Side-chain replacements in a minibinder against thiosulfate sulfurtransferase

The site on thiosulfate sulfurtransferase from Robiginitomaculum sp. poses a mixed chemical problem: methionines and aromatic rings lie among acidic and basic side chains, so a binder must cover nonpolar surface while accommodating charges of both signs. The starting design is a 64-residue minibinder with two helices. All structures and effects described here are computational predictions, and none is confirmed by experiment.

Target sequence: MLCLQFRHDMKSRHVNVYEAQELLKTTPDMVVLDLRTADEFEMFYIVDAVNLDCESEFFERRINQLDRDVPYLIHCHSGGRSIKVLELFKEHGFKNITHMDGGLREWMHTELPLISNWSI

Starting binder: NEEKEEIKRMLIKELIEFFDDFEEFLKKYRKKGGKTEEEEEEFKEEKEEFKERFKELWREIKKV

Here is the predicted structure of the unmutated complex.
Amino acid sequence: MLCLQFRHDMKSRHVNVYEAQELLKTTPDMVVLDLRTADEFEMFYIVDAVNLDCESEFFERRINQLDRDVPYLIHCHSGGRSIKVLELFKEHGFKNITHMDGGLREWMHTELPLISNWSI
Amino acid sequence: NEEKEEIKRMLIKELIEFFDDFEEFLKKYRKKGGKTEEEEEEFKEEKEEFKERFKELWREIKKV
């Protein structure tokens, strides 16, 4: 297996919200996948996040359309939903998946940028 | 100044509590098989109340 030399680039990982912030800063092509419902996303989301409800009947079809070579950061509200689908991403051949432990709830403690569709 | 930072921290705590309340509200209506017509109307009404509360809180946060 050729990926051992570049372990952190070739494997899924778990990060806390501060580590996720650093990854987003140092990985400009990383895409944030917000796995919460549309109702949750409407209120708050991380800038440029893409909403893919992991409890939707269309979820597997939608991840199947994603580019496998793109690095993804996945999260939900508090980590429970996103952790359940982490293996599904791996089974679909995603090469670089990072799970943000603690979810958006922990992100709010960091005072980091959030976007709200409810504010206007 | 230190007073402004304290107010900001207080408002962020309020926002997190609001976030938790909204998540509990969403759980109340999230069930297998979807919502009845009556539940859908109640959901819409309560959600609008949450949106109005959010706008007020967000406005206060932006002042700081």

Each mutant is built on and compared with the template, the best design up to that point. Replacements always refer to the binder.

Once p.Leu26Phe + p.Arg30Lys is introduced, the predicted interaction weakens sharply. In the template, Leu26 of the first helix rests against target Asp39 and Glu40, and loop residue Arg30 lies near the like-charged target Arg81. The mutant has no reliable placement on the target. A ring may be too bulky at position 26, but the two effects cannot be separated.

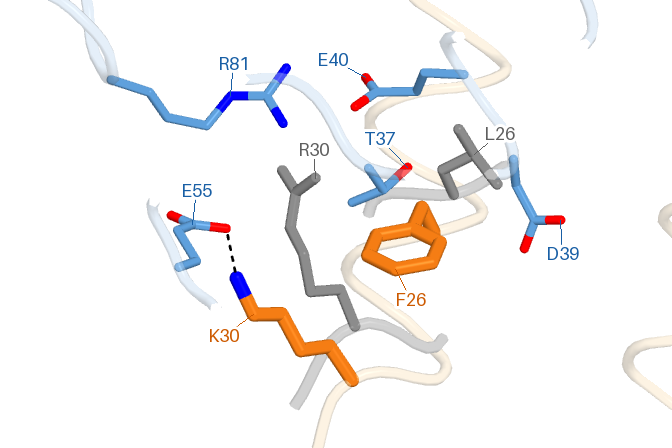
Close-up of p.Leu26Phe + p.Arg30Lys near target Asp39, Glu40 and Arg81, with old side chains gray, new ones orange and target residues blue. The close-ups each come from a single predicted structure, whose polar contacts are dashed; the text goes by what most predictions agree on, which may be fewer bonds.

The pair p.Ile16Val + p.Glu23Asp is expected to weaken binding. On the first helix, Ile16 contacts target Met108 and His109, while Glu23 lies against target His77 and the like-charged Glu40. Both replacements remove one carbon and may cost reach, although the mutant's position is too uncertain to confirm this.

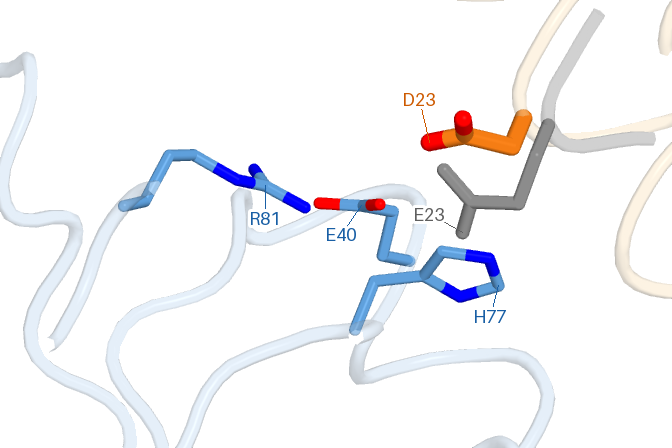
Position 23 in p.Glu23Asp, with target Glu40, His77 and Arg81.

Assessed alone, p.Phe18Leu outperforms the template in the model and is carried forward. Phe18, on the first helix, touches target Met43 and Trp118; leucine keeps only the methionine. The contacts do not explain the gain, though a smaller aliphatic group may fit more easily.

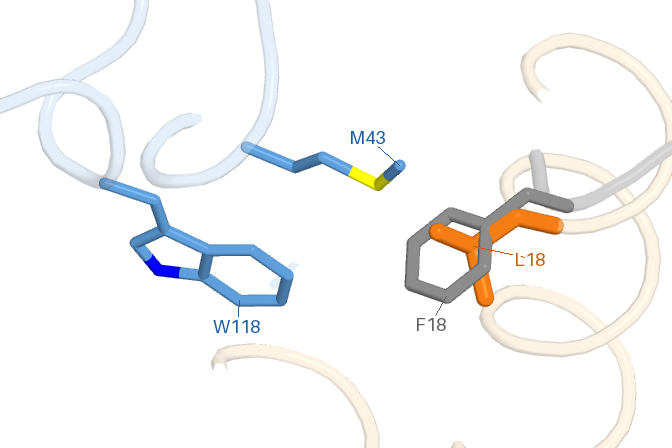
The p.Phe18Leu replacement beside target Met43 and Trp118.

Engineered into the new template, p.Leu18Tyr greatly loosens predicted binding. Tyrosine still reaches target Met43, but binder Phe19 loses target Arg105 and binder Phe50 loses target Trp118. Since phenylalanine also ranks below leucine, ring bulk appears unwelcome here, and the hydroxyl may add a further penalty.

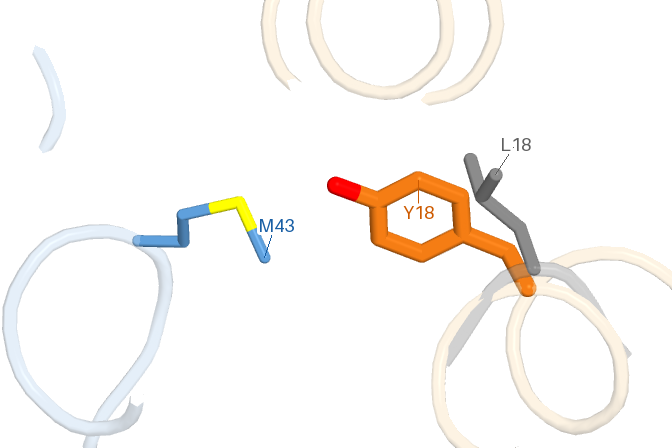
The p.Leu18Tyr replacement beside target Met43.

The modelled interaction benefits from p.Phe54Trp + p.Trp58Tyr, and this mutant becomes the template. On the second helix, Trp54 retains phenylalanine's contacts with target Phe44, Ser116, Trp118 and Ser119, exchanging Met43 for Ile120. Tyr58 also meets target Ile120, whereas Trp58 by this stage only grazes Ser119. Binder Asp20 gains packing against target Arg105. The rearranged rings may cover the target's terminal loop better, but neither can be credited alone.

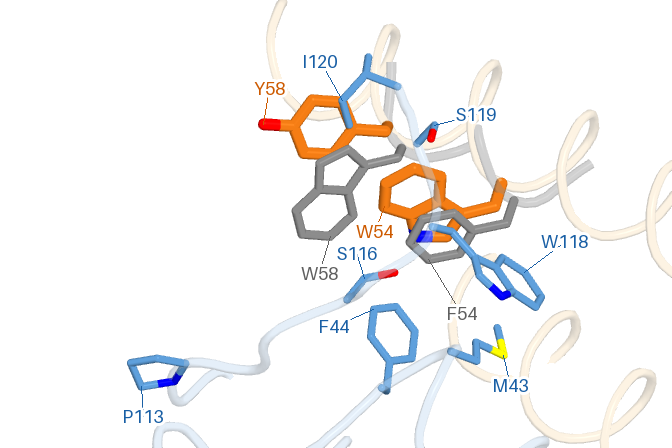
The p.Phe54Trp + p.Trp58Tyr pair with target Phe44, Ser116, Trp118, Ser119 and Ile120.

According to the model, p.Leu18Arg + p.Phe50Ala likely diminishes binding severely. Leu18 covers target Met43, and Phe50 of the second helix covers target Trp118. No dependable complex emerges, plausibly because a charge arrives at one nonpolar contact while a ring disappears from the other.

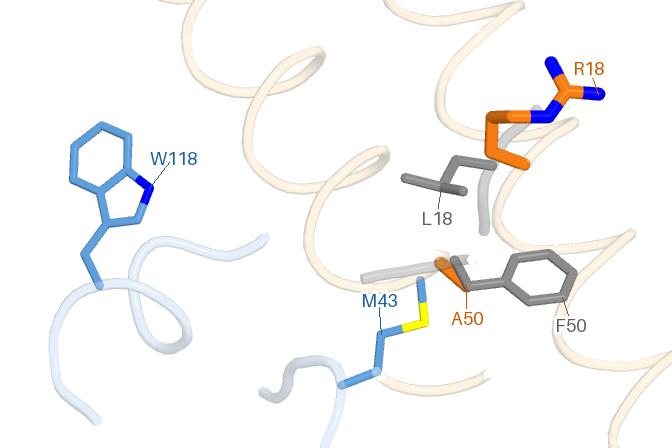
The p.Leu18Arg + p.Phe50Ala pair with target Met43 and Trp118.

With p.Glu23Asp + p.Lys51Arg in place, the computed interaction weakens greatly. In this template Glu23 forms a salt bridge with target Arg81. Aspartate loses that bridge and the packing against target Glu40, yet stays near the latter's negative charge and still touches His77. On the second helix, Arg51 contacts target Trp118 as lysine does, and binder Trp54 gains target Met43. The shortened acid is the likelier cause, though it is never tested alone.

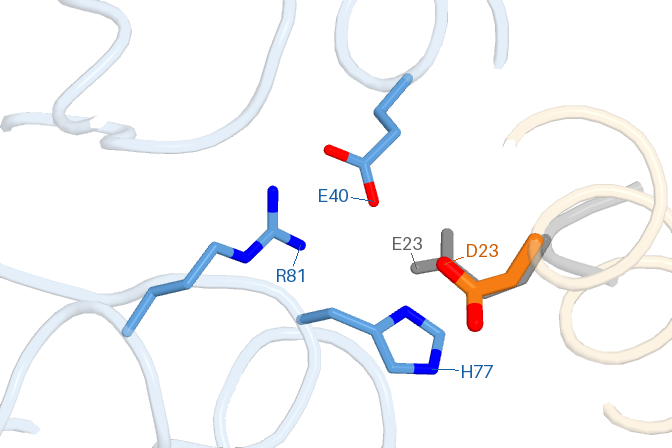
The p.Glu23Asp replacement among target Glu40, His77 and Arg81.

The pair p.Trp54Ile + p.Tyr58Ile is expected to weaken binding substantially. Ile58 keeps target Ile120, but Ile54 touches only target Met43, giving up all of tryptophan's contacts with Phe44 and the terminal loop. The binder shifts: its Lys51 gains a salt bridge to target Asp39, while its Leu18, Phe22 and Lys47 lose target Met43, Trp118 and Glu42, respectively. Compact branched side chains apparently cannot span the surface that the rings cover.

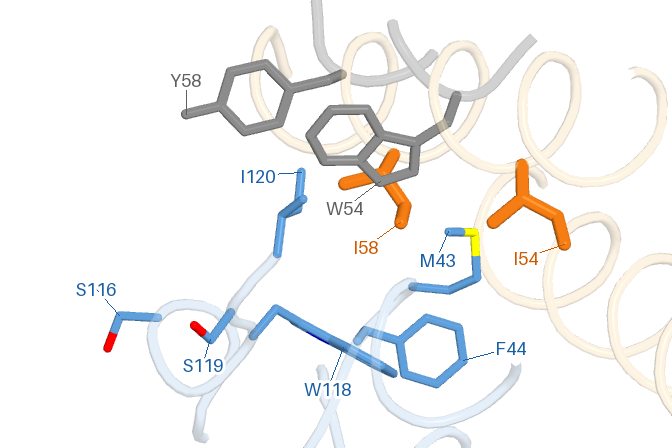
The p.Trp54Ile + p.Tyr58Ile pair with target Met43, Phe44, Trp118 and Ile120.

Assessed next, p.Phe22Glu + p.Lys47Leu falls far below the template in predicted binding. Phe22 of the first helix lies against target Met43 and Trp118, and Lys47 of the second forms salt bridges with target Asp39 and Glu42. The mutant cannot be positioned with confidence. Adding an acid and removing a base near these carboxylates, while also losing a ring, probably mismatches the site.

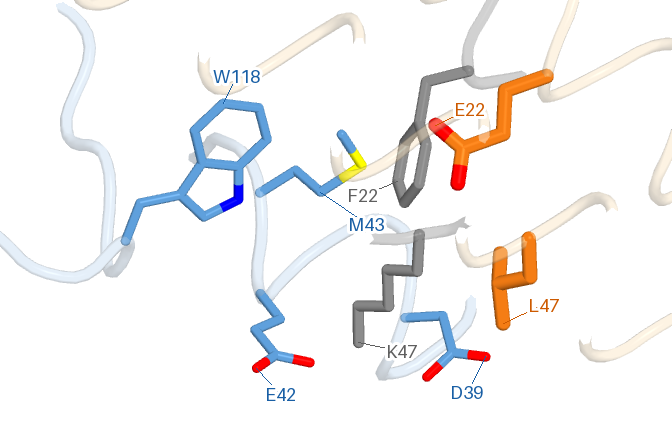
The p.Phe22Glu + p.Lys47Leu pair with target Asp39, Glu42, Met43 and Trp118.

Built into the template, p.Leu18Phe + p.Phe22Leu markedly loosens modelled binding and leaves the binder's placement uncertain. The swap preserves composition but moves a ring from position 22, against target Met43 and Trp118, to position 18, where leucine already ranks higher. The location of the ring appears to matter more than overall hydrophobicity.

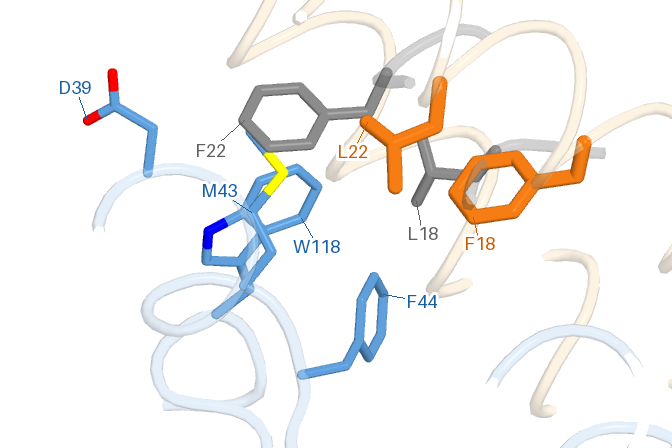
The p.Leu18Phe + p.Phe22Leu pair with target Met43, Phe44 and Trp118.

The predicted interaction suffers heavily in the p.Glu23Ile + p.Phe43Ser variant, for which no trustworthy arrangement is found. Isoleucine cannot reproduce the salt bridge from Glu23 to target Arg81. Binder Phe43, on the second helix, only brushes target Asp39, although its loss could also disturb the binder's own fold.

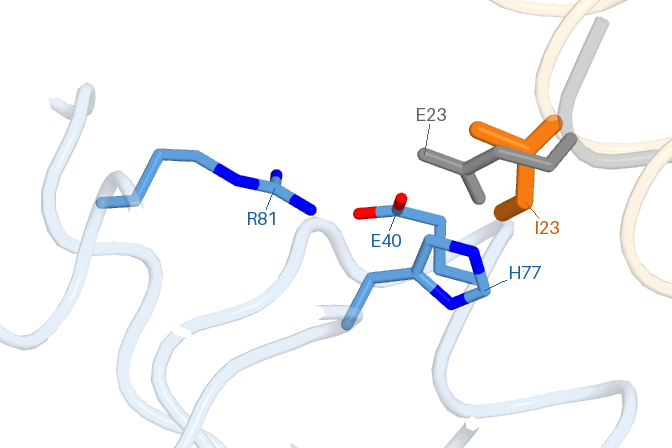
The p.Glu23Ile replacement with target Glu40, His77 and Arg81.

From what the model says, p.Lys55Ser + p.Tyr58Leu likely diminishes binding. Both original second-helix residues contact target Ile120; Ser55 has no persistent partner, and Leu58 only skims target Ser116. Binder Leu15 and Leu18 also lose target Phe44 and Met43, respectively. New hydrogen bonds from binder Asp20 and Glu23 to target His77, and packing of binder Ile16 against target Arg105, apparently fail to compensate.

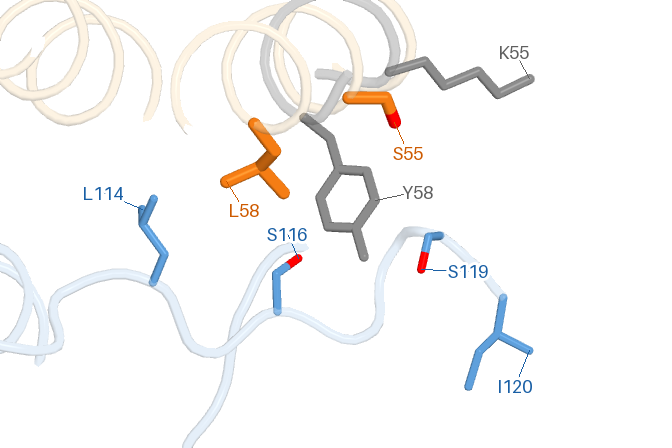
The p.Lys55Ser + p.Tyr58Leu pair with target Ser116, Ser119 and Ile120.

Once p.Phe19Arg + p.Phe50His is introduced, the predicted interaction weakens drastically, with no credible bound structure. Phe19 of the first helix sits among target Met43, Phe44, His77, Leu104, Arg105 and Met108. Arginine would bring positive charge into these largely nonpolar surroundings, close to Arg105, while histidine offers target Trp118 a smaller, more polar ring than Phe50. Either could be responsible.

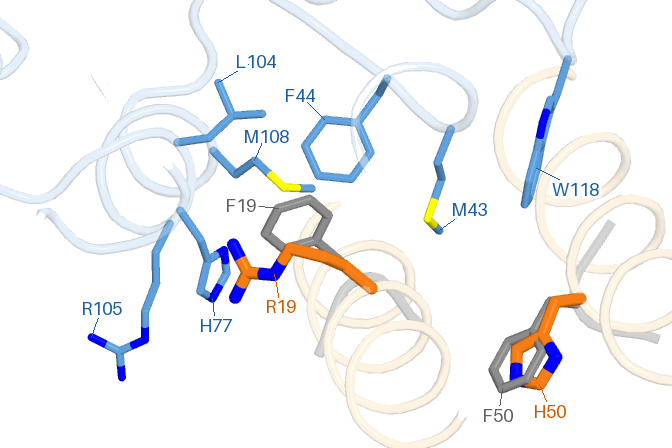
The p.Phe19Arg + p.Phe50His pair with target Met43, Phe44, Arg105, Met108 and Trp118.

The pair p.Glu23Lys + p.Lys51Tyr is expected to weaken binding greatly. Lysine at position 23 might complement target Glu40, but it would turn the salt bridge with target Arg81 into a repulsion. Tyrosine displaces the flexible lysine that lies against target Trp118. The mutant's orientation is unresolved, so neither effect can be confirmed.

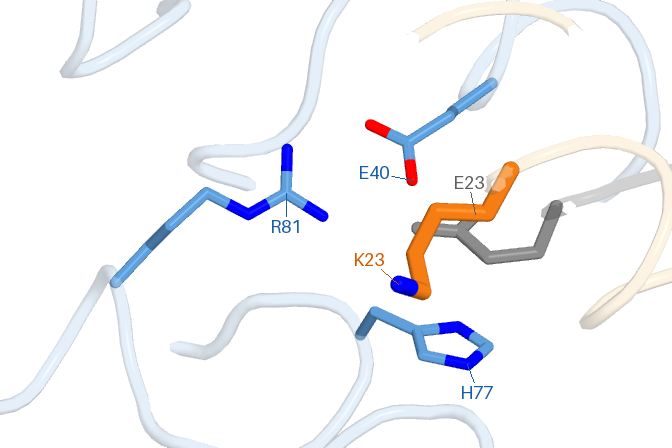
The p.Glu23Lys replacement with target Glu40, His77 and Arg81.

Assessed together, p.Leu15Met + p.Phe19Ala outperform the template in the prediction, and both are retained. On the first helix, Leu15 contacts target Phe44 and Met108, whereas methionine only grazes Met108. Ala19 keeps just Met43 and Phe44 of the ring's target partners. Elsewhere, binder Lys8 gains a salt bridge to target Glu111, although binder Glu5 also approaches that acid. Binder Ile16 gains target Arg105, and binder Arg30 is no longer close to target Arg81. Reduced bulk may let the helix settle more favorably, but neither replacement is isolated.

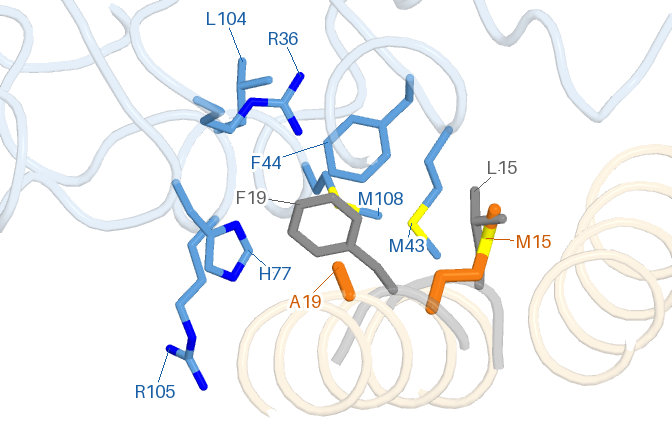
The p.Leu15Met + p.Phe19Ala pair with target Met43, Phe44, Arg105 and Met108.

Engineered into this template, p.Glu3Ile + p.Lys8Arg leaves predicted binding about the same and is not retained. Position 3, near the start of the first helix, has no lasting target contact with either side chain. Arg8 reproduces the packing and salt bridge of lysine with target Glu111, suggesting that either base serves.

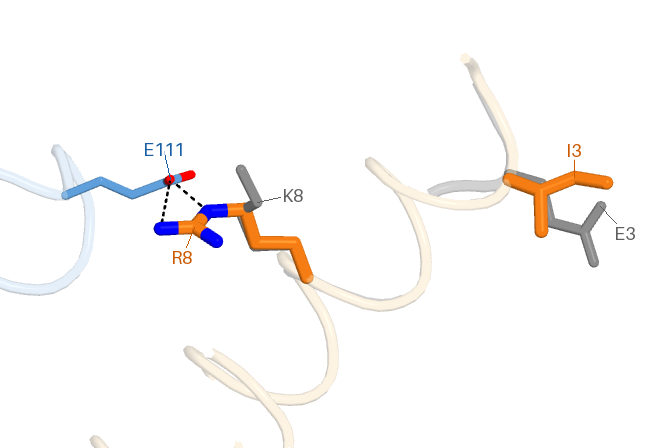
The p.Glu3Ile + p.Lys8Arg pair with target Glu111.

The best design overall carries p.Leu15Met + p.Phe18Leu + p.Phe19Ala + p.Phe54Trp + p.Trp58Tyr. Its interface is modelled with confidence, and its predicted binding far exceeds that of the starting design.

Final binder: NEEKEEIKRMLIKEMIELADDFEEFLKKYRKKGGKTEEEEEEFKEEKEEFKERWKELYREIKKV

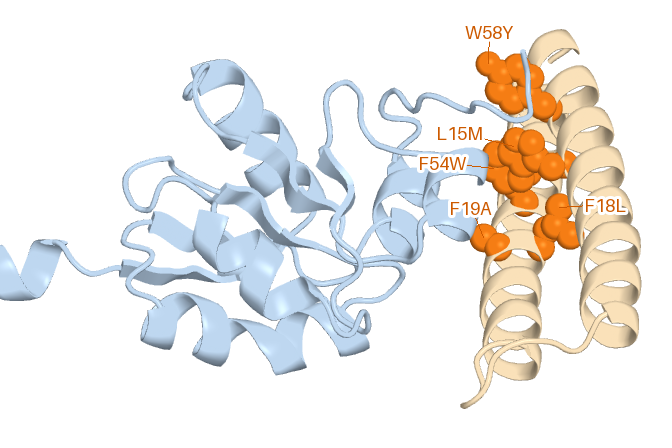
The whole final complex, with the target pale blue, the binder pale orange and side chains that differ from the start as orange spheres.

The predictions favor a nonpolar center that covers target Met43, Phe44 and Trp118 without crowding. On the binder, this means leucine at 18, alanine at 19 in combination with methionine at 15, and rings at 22, 50, 54 and 58. In the final model, binder Trp54 also hydrogen-bonds to target Ser116 and Ser119, and binder Ile16 and Leu26 supply flanking aliphatic contacts. Around this center, the predictions favor complementary charges: binder Lys8 or Arg8 with target Glu111, binder Asp20 with target Arg105, binder Glu23 with target Arg81, binder Arg30 with target Asp53, and binder Lys47 with target Asp39 and Glu42. They disfavor rings at 18, charges at 18, 19 or 22, smaller side chains at 50, aliphatic substitutes at 54 and 58, and shortening, neutralizing or reversing the acid at 23. Apart from the comparison of leucine with rings at 18, these preferences rest on paired replacements or modelled contacts and remain tentative for any single position.